Target, a DUF3846 domain-containing protein from the Vibrio harveyi group (possibly a single domain of it): MSIVIKWELKKEDDEYVLVQSYESVAKNALTSLQKLVGGRIEVITYLDGGALLMNEEALINGSAVWAVPKGHYLDRFIPEHFVVQGHKVIAGPVLLVKDNGEDFLGFESQQKVEEYLKH

Starting nanobody (VHH): DVQLVESGGGVVQPGGSLRLSCVASGYDLNIRYSGWYRQAPGKEREKVAHILRNGYINYADSAKGRFTISRDESKNTVYLQMNSLRPEDTAAYYCRALVRYTVRFYWGQGTLVTVSS

Predicted complex (target, then binder):
């Protein structure tokens, strides 16, 4: 099992809140990652052996659209072409995964995810 | 199954140019990631450049300003234009790709680039 970090917009008490969670990914990662994004995978960005993934149909399947907070980790890694009112915008859940040279998969632990995010 | 075949390698003098090509073939080739990597004798394989399906490109510091990655989706081909070549660019160059229905990367078998005076 390996660990990915997921960001998604959730509705809580009439407000939308960006929630961060750590999710387990099976060794055959494709099915786990597809379940976590809710469909087939698209690569948003790739940097330093890590990648951000989203649902390839998020813009057309009714997924919630959300603005990345200024200064957030995602702010520096998401391309600037998707900017609305000064904020980068994403649709649906987003995952950070690792490239181990052969596959996209999760990190060895939550600590490894945290180390990657500080890099 | 997907196969990647590189071409365009050869021997050139310092300051010269080469254009590498990588042709993908196989079933259902919706390519998400295309990259060029290289491995010099005695060194580890390193990324040179990549291009994502959404058009975003990244270059290694050693390639910036000299190399250009591009693609022709109608031919399932990715290119690396290498200008101002230096002896340290001597390496085997490999194409790498990720397709729509997998998290597994595919590799080509490589094409040799030799830059020597």
């Amino acid at each position: 099992m390996s660990i990915v970090i997921k960001w998604e917009l959730k509705k809580e008490d009439d407000e939308y809140v960006l929630v961060q969670s750590y999710e387990s990914v099976a060794k055959n990662a494709l099915t786990s990652l597809q379940k976590l994004v809710g469909g087939r995978i698209e690569v948003i960005t790739y940097l330093d052996g890590g990648a951000l993934l989203m649902n390839e149909e998020a813009l057309i399947n009714g997924s919630a659209v959300w603005a990345v907070p200024k200064g957030h980790y995602l702010d520096r890694f998401i391309p600037e072409h998707f900017v609305v009112q000064g904020h980068k915008v994403i649709a649906g859940p987003v995952l950070l995964v690792k490239d181990n040279g052969e596959d996209f998969l999760g990190f060895e632990s939550q600590q490894k995810v945290e180390e990657y995010l500080k890099h | 199954d997907v196969q990647l075949v590189e071409s365009g390698g050869g021997v050139v003098q310092p300051g010269g140019s080469l254009r590498l090509s990588c042709v993908a073939s196989g079933y259902d080739l919706n390519i998400r990631y295309s990259g060029w990597y290289r491995q010099a004798p005695g060194k580890e394989r390193e990324k040179v450049a990549h291009i994502l399906r959404n058009g975003y490109i990244n270059y290694a510091d050693s390639a910036k300003g000299r190399f250009t990655i591009s693609r022709d989706e109608s031919k399932n081909t990715v290119y690396l234009q290498m200008n101002s070549l230096r002896p340290e660019d001597t390496a085997a160059y490999y194409c790498r790709a990720l397709v729509r229905y997998t998290v597994r990367f595919y590799w080509g078998q490589g094409t040799l680039v030799t830059v020597s005076s």

The site spanned the target's strand from Ile41 to Tyr46, the helix carrying Leu30 and Gln34, and loop residues including Arg40, Glu56, Pro79 and the acidic stretch from Asp99 to Phe104. The binder's CDR1 and CDR2 lay mainly along the strand, while CDR3 formed backbone hydrogen bonds with the acidic loop. Numbering is sequential along each chain, with no antibody scheme applied.

All structures and binding effects here were computed, and none was measured. Each variant was made from, and compared with, the best design up to that point, called the template.

The first variant combined Tyr56→Asn in CDR2 with Arg96→His in CDR3, and predicted binding was greatly reduced. Tyr56 had rested against the target's Pro79 and His81, while Arg96 had formed a salt bridge with its Asp99 and a hydrogen bond to its Gly101 backbone. No reliable complex emerged, so the new contacts were unknown. Histidine, shorter and mostly neutral, was probably a poor stand-in beside an acidic loop.

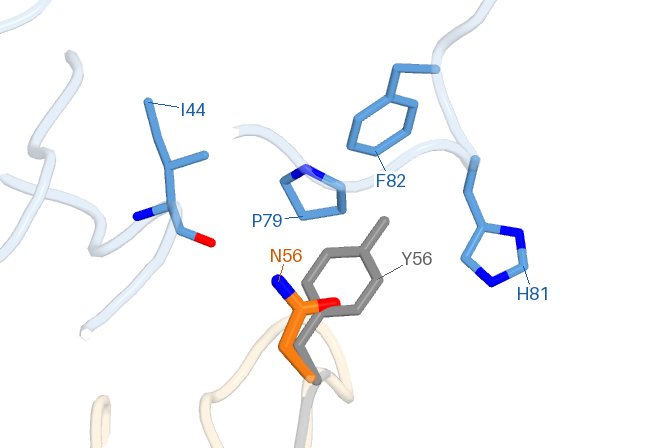
Tyr56→Asn laid onto the template's pose near target Ile44, Pro79, His81 and Phe82, with the old side chain gray, the new one orange and target residues blue. In every panel, a dashed line is a polar contact in that particular model; some don't hold up in repeat predictions, and the text doesn't count them.

With Arg53→Ile in CDR2 and Arg104→Asn in CDR3, the modelled interaction got much weaker. These arginines had formed salt bridges with the target's Glu42 and Asp103, respectively. The variant could not be placed with confidence, plausibly because neither replacement could pair with a negative charge.

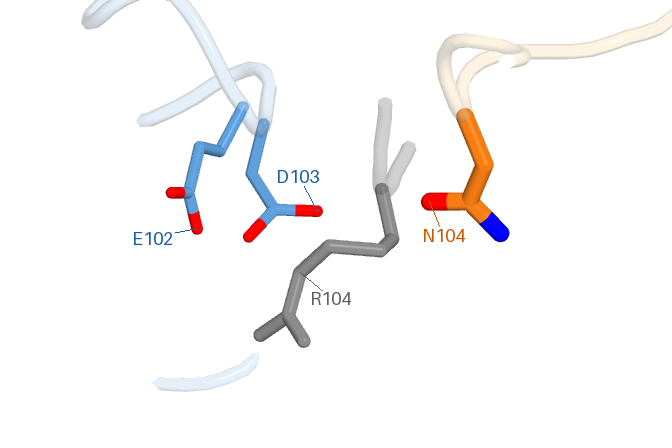
Arg104→Asn beside target Glu102 and Asp103.

Tyr33→Lys in CDR1 plus Arg100→Phe in CDR3 gave far lower predicted affinity, with no dependable binding geometry. Tyr33 had lain against the target's Tyr46, and Arg100 had paired with its Glu56 despite sitting near the like charge of its Arg40. Losing the ring contact, the salt bridge or both could have been responsible.

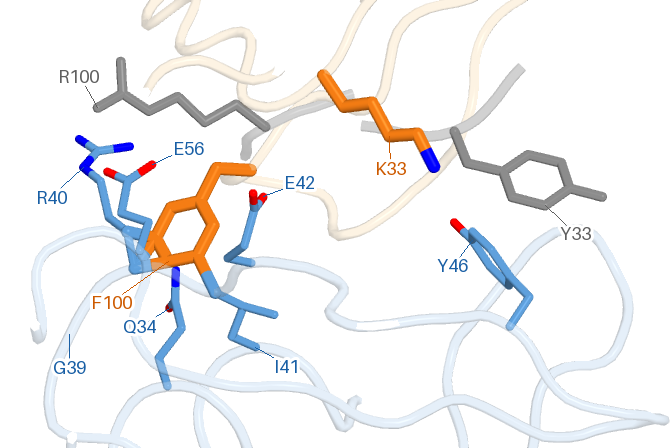
Arg100→Phe and Tyr33→Lys, with target residues including Arg40, Glu42, Tyr46 and Glu56.

Next came Tyr56→Phe with Val103→Thr in CDR3, and predicted binding was reduced. Phe56 kept the contacts with the target's Pro79 and His81. Thr103 retained valine's backbone hydrogen bond to target Phe104 and its packing with that residue and Leu30, but lost touch with Ala29. A hydroxyl in this greasy spot was a plausible cost, although the two substitutions were not separated.

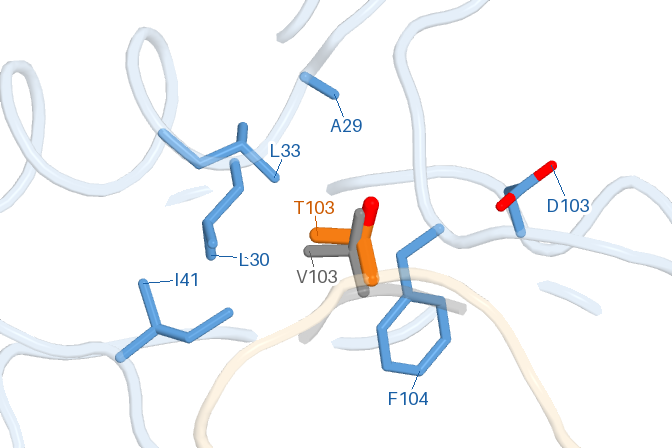
Val103→Thr among target Ala29, Leu30, Leu33, Ile41 and Phe104.

Pairing Asn54→Met in CDR2 with Phe105→Arg in CDR3 made the modelled interaction far weaker and left the pose uncertain. Asn54 had hydrogen-bonded to the backbone of target Ile44, which methionine's side chain is ill equipped to do. Phe105 had nestled against the target's Asp99, Glu102, Asp103 and Phe104, with a backbone hydrogen bond to Glu102. Arginine matched that loop's charge but may have fitted its shape poorly.

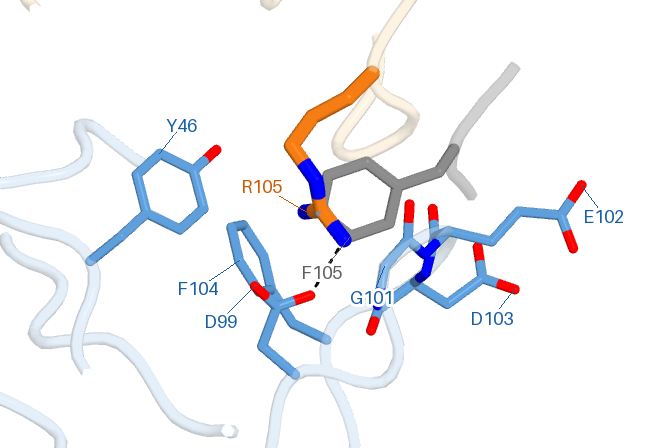
Phe105→Arg beside target Tyr46 and the loop from Asp99 to Phe104.

Two CDR1 substitutions, Leu29→Val and Tyr33→Phe, improved predicted binding, and this variant became the template. Position 29 made no lasting target contact with either side chain, and Phe33 met the target's Tyr46 just as the tyrosine had. The hydroxyl therefore seemed dispensable, but the contacts did not explain the gain.

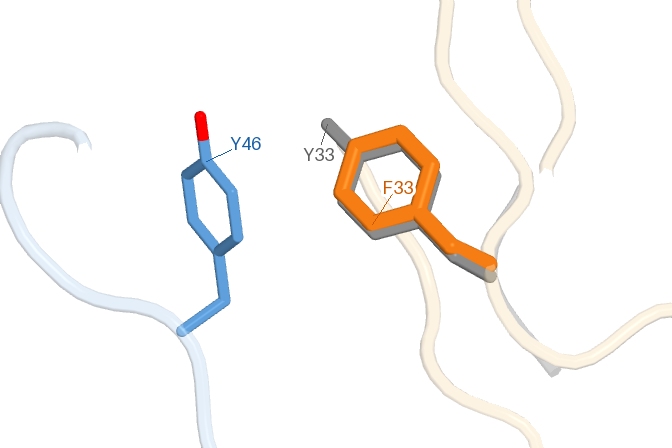
Tyr33→Phe next to target Tyr46.

For Leu98→Trp and Tyr101→Lys, both in CDR3, predicted affinity was much lower. Leu98 had leaned on the target's Phe104, whereas tryptophan contacted its Ile41 and Val43 and hydrogen-bonded to its Tyr46. Tyr101 had lain along target Arg40, but lysine only grazed Leu30. Some contacts appeared elsewhere, yet the binder's Asn54 and Arg96 lost their hydrogen bonds to the target backbone. The bulky indole may have shifted the interface, and lysine was probably unwelcome near Arg40.

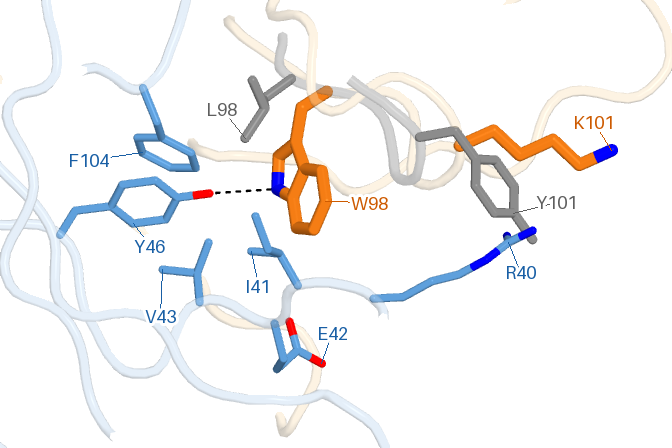
Leu98→Trp and Tyr101→Lys, with target Arg40 to Val43, Tyr46 and Phe104.

Arg32→Leu in CDR1 together with Tyr101→Asp left predicted binding essentially unchanged, so the template stayed. Arg32's salt bridges to the target's Glu42 and Glu56 gave way to hydrophobic contact with its Ile41 and Val43. Asp101 only brushed target Leu30 and Arg40. The binder also lost Val103's backbone hydrogen bond and Arg104's salt bridge. Gains and losses may have cancelled, but Arg32's charge did not appear essential.

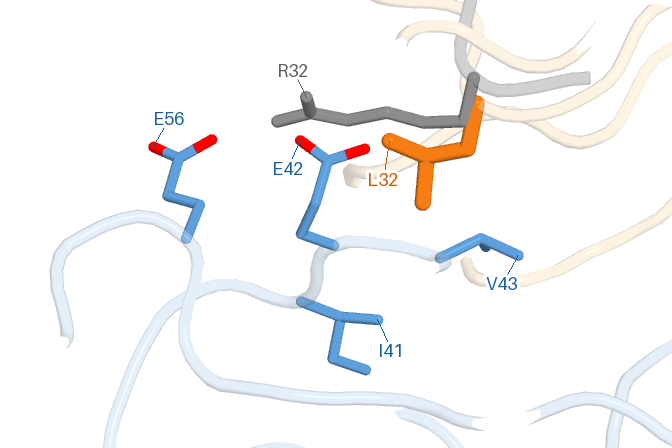
Arg32→Leu near target Ile41, Glu42, Val43 and Glu56.

The modelled interaction got much weaker with Tyr56→Arg and Val103→Asn, and no trustworthy pose was found. In this template, Tyr56 had touched the target's Pro79 and hydrogen-bonded to its His81. Val103 had sat among target Ala29, Leu30 and Phe104, where an amide would be costly to bury. That agreed with the threonine result, though position 56 had changed both times too.

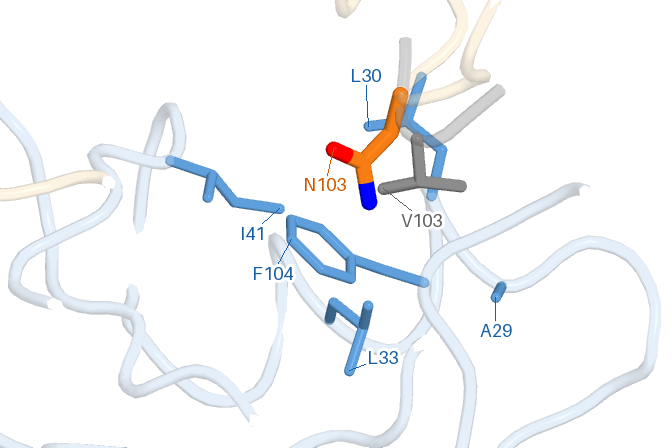
Val103→Asn laid onto the template's pose among target Ala29, Leu30, Leu33, Ile41 and Phe104.

Tyr101→Asp returned, now with its CDR3 neighbour Thr102→Ser, and predicted affinity was higher. This became the template. Asp101 kept tyrosine's contact with target Arg40 and added hydrogen bonds to Gln34 and the Ile41 backbone, placing a small acidic group in a polar spot beside a positive charge. Thr102 had skimmed target Leu30, and serine also lightly touched Ile41 and Phe104. Aspartate had not made those hydrogen bonds alongside Leu32 and Thr102, so its fit seemed to depend on context, perhaps on the room serine left.

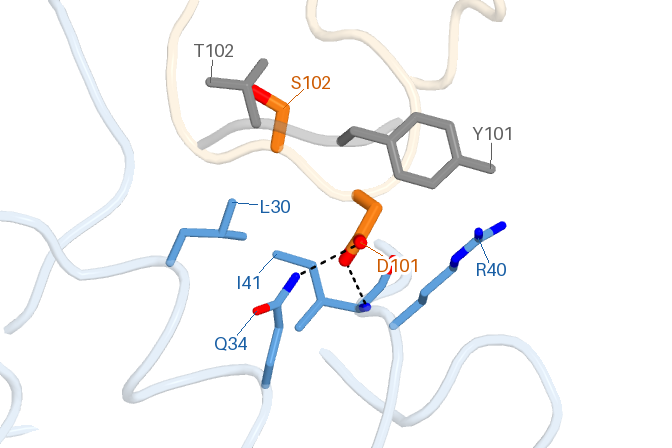
Tyr101→Asp and Thr102→Ser with target Leu30, Gln34, Arg40 and Ile41.

Predicted binding was sharply reduced by Arg32→Tyr with Phe105→Lys, and the complex could not be modelled reliably. The substitutions removed Arg32's salt bridges to target Glu42 and Glu56 and the ring that had lain along the acidic loop. Since Arg32 had been replaced before without a net penalty, Lys105 was the likelier cause, though tyrosine's bulk could have contributed.

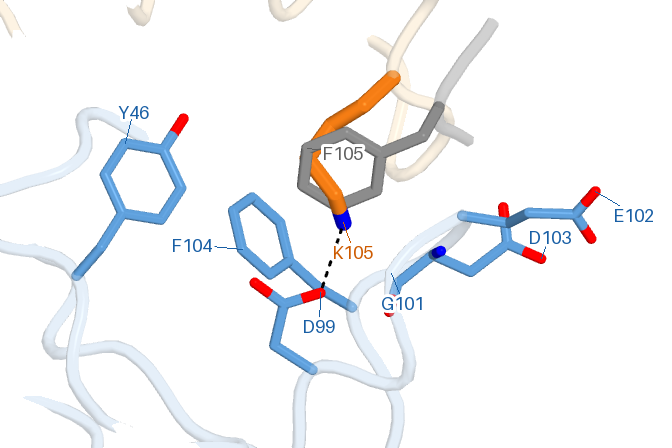
Phe105→Lys with target Tyr46, Asp99 and Gly101 to Phe104.

With Arg32→Ala and Tyr56→Asn, the modelled interaction got stronger, making this the new template. Neither new residue held a steady contact, so the salt bridges to target Glu42 and Glu56 from position 32 and the contact with Pro79 from position 56 were gone. Elsewhere, binder Arg96 gained a hydrogen bond to target Tyr46, and framework Trp107 gained one to the target's Gly101 backbone. Trimming the side chains may have let the binder settle closer to that loop. The result also pointed to Arg96→His as the likelier problem in the first variant.

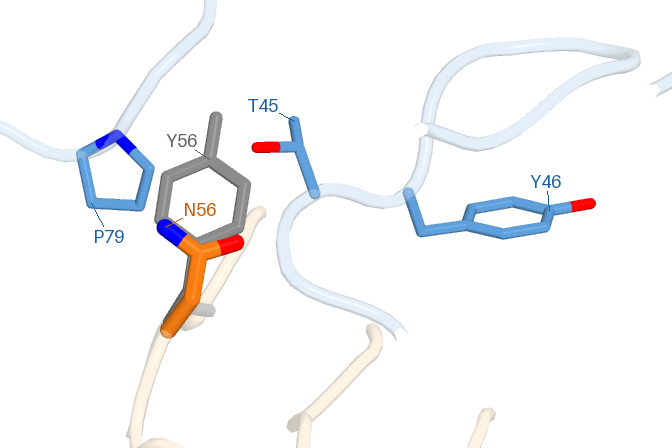
Tyr56→Asn near target Thr45, Tyr46 and Pro79.

Arg53→Lys and Phe105→Tyr together gave much lower predicted affinity. Lysine kept the charge but not the salt bridge to target Glu42. Tyr105 preserved the backbone hydrogen bond to target Glu102, added a hydrogen bond to Asp99, and traded contact with Asp103 for Gly101. In CDR2, Leu52 moved from the target's Val43 and Thr45 to its Tyr46, and Asn54 lost its bond to the Ile44 backbone. Either substitution might have loosened this hold on the strand.

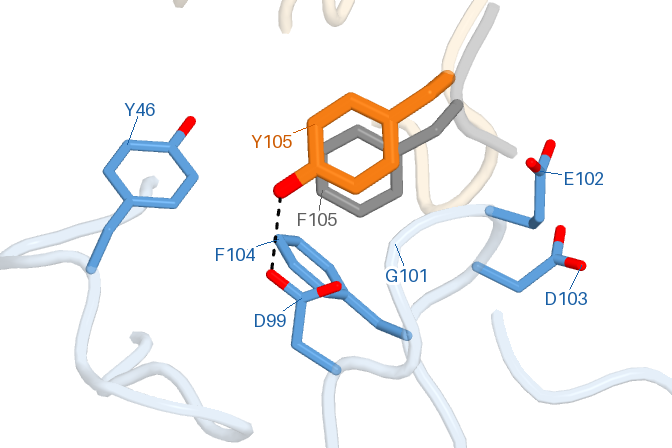
Phe105→Tyr with target Tyr46 and the loop from Asp99 to Phe104.

Ser102→Leu with Arg104→Gln greatly reduced predicted binding and yielded no credible pose. Ser102 had sat at the edge of target Leu30, Ile41 and Phe104, where leucine may have been too large. Neutral glutamine could not reproduce Arg104's salt bridge with target Asp103.

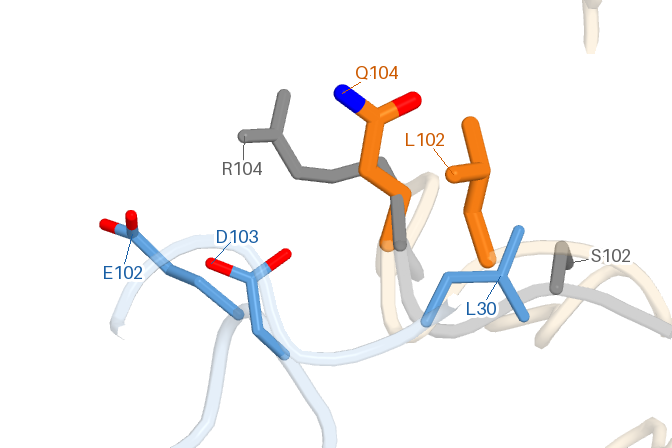
Ser102→Leu and Arg104→Gln laid onto the template's pose near target Leu30, Glu102 and Asp103.

When Arg104→Gln was combined with Phe105→Met, the modelled interaction got far weaker. Gln104 made only glancing contact with target Glu102 and Asp103, and the salt bridge was lost. Met105 kept the backbone hydrogen bond and touched target Gly101, Glu102 and Phe104, but no longer Asp99 or Asp103. Binder Asn56 picked up target His81, while Asn54 and Arg96 lost their hydrogen bonds, suggesting that the disturbance spread across the interface.

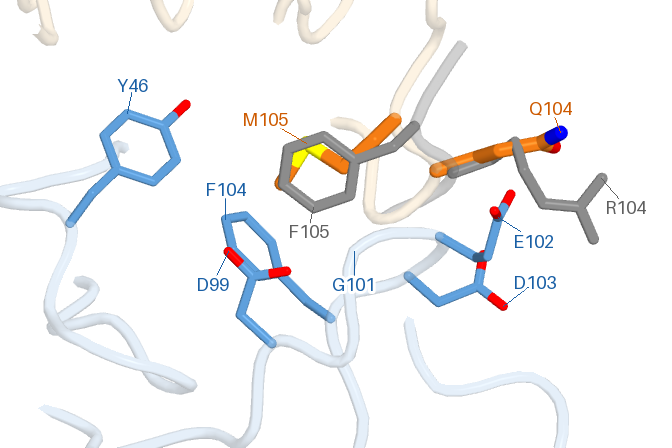
Phe105→Met and Arg104→Gln with target Tyr46, Asp99 and Gly101 to Phe104.

For Asp101→Tyr with Phe105→Lys, predicted affinity was far lower and the pose was unresolved. The reversion removed the aspartate that had hydrogen-bonded to target Gln34 and Ile41. Earlier templates had docked well with Tyr101, however, so suspicion again fell mainly on replacing the ring that lay against the acidic loop.

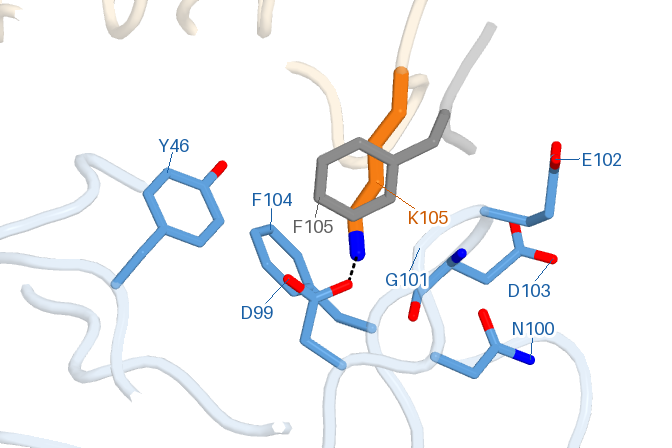
Phe105→Lys beside target Tyr46 and Asp99 to Phe104.

The best design overall carried Leu29→Val, Arg32→Ala, Tyr33→Phe, Tyr56→Asn, Tyr101→Asp and Thr102→Ser. Its interface was modelled with confidence, and its predicted binding was greatly improved over the start.

Final sequence: DVQLVESGGGVVQPGGSLRLSCVASGYDVNIAFSGWYRQAPGKEREKVAHILRNGNINYADSAKGRFTISRDESKNTVYLQMNSLRPEDTAAYYCRALVRDSVRFYWGQGTLVTVSS

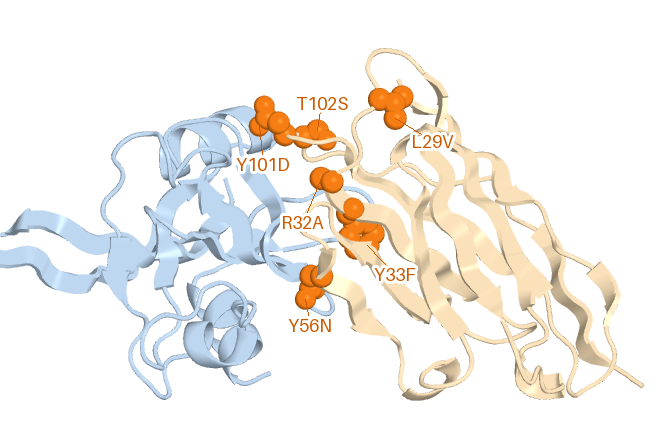
The final complex, with the target pale blue, the binder pale orange and side chains that differ from the start as orange spheres.

Substitutions always came in pairs, so preferences at single positions remained inferences. The predictions favored a CDR3 held against the target's acidic loop, with Arg96 paired to target Asp99, Arg104 to target Asp103, and Phe105 lying along the loop. Binder Leu98 and Val103 supplied modestly sized hydrophobic groups for target Phe104, with Val103 also meeting Leu30. Near the target's Gln34 and Arg40, the favored combination was Asp101 with a small Ser102, while binder Arg100 paired with target Glu56.

Along the target's strand, the predictions favored Arg53 for Glu42, Asn54 for the Ile44 backbone, Leu52 over Val43 and Thr45, and the rings of Phe33 and His50 against Tyr46. Binder positions 32 and 56 could be smaller and make no contact. The changes to avoid, judging by predicted binding, were replacing Arg53, Arg96 or Arg104, making position 103 polar, adding bulk at 98 or 102, putting a positive charge at 101, and exchanging Phe105, even for a basic residue that seemed to suit the loop's charge.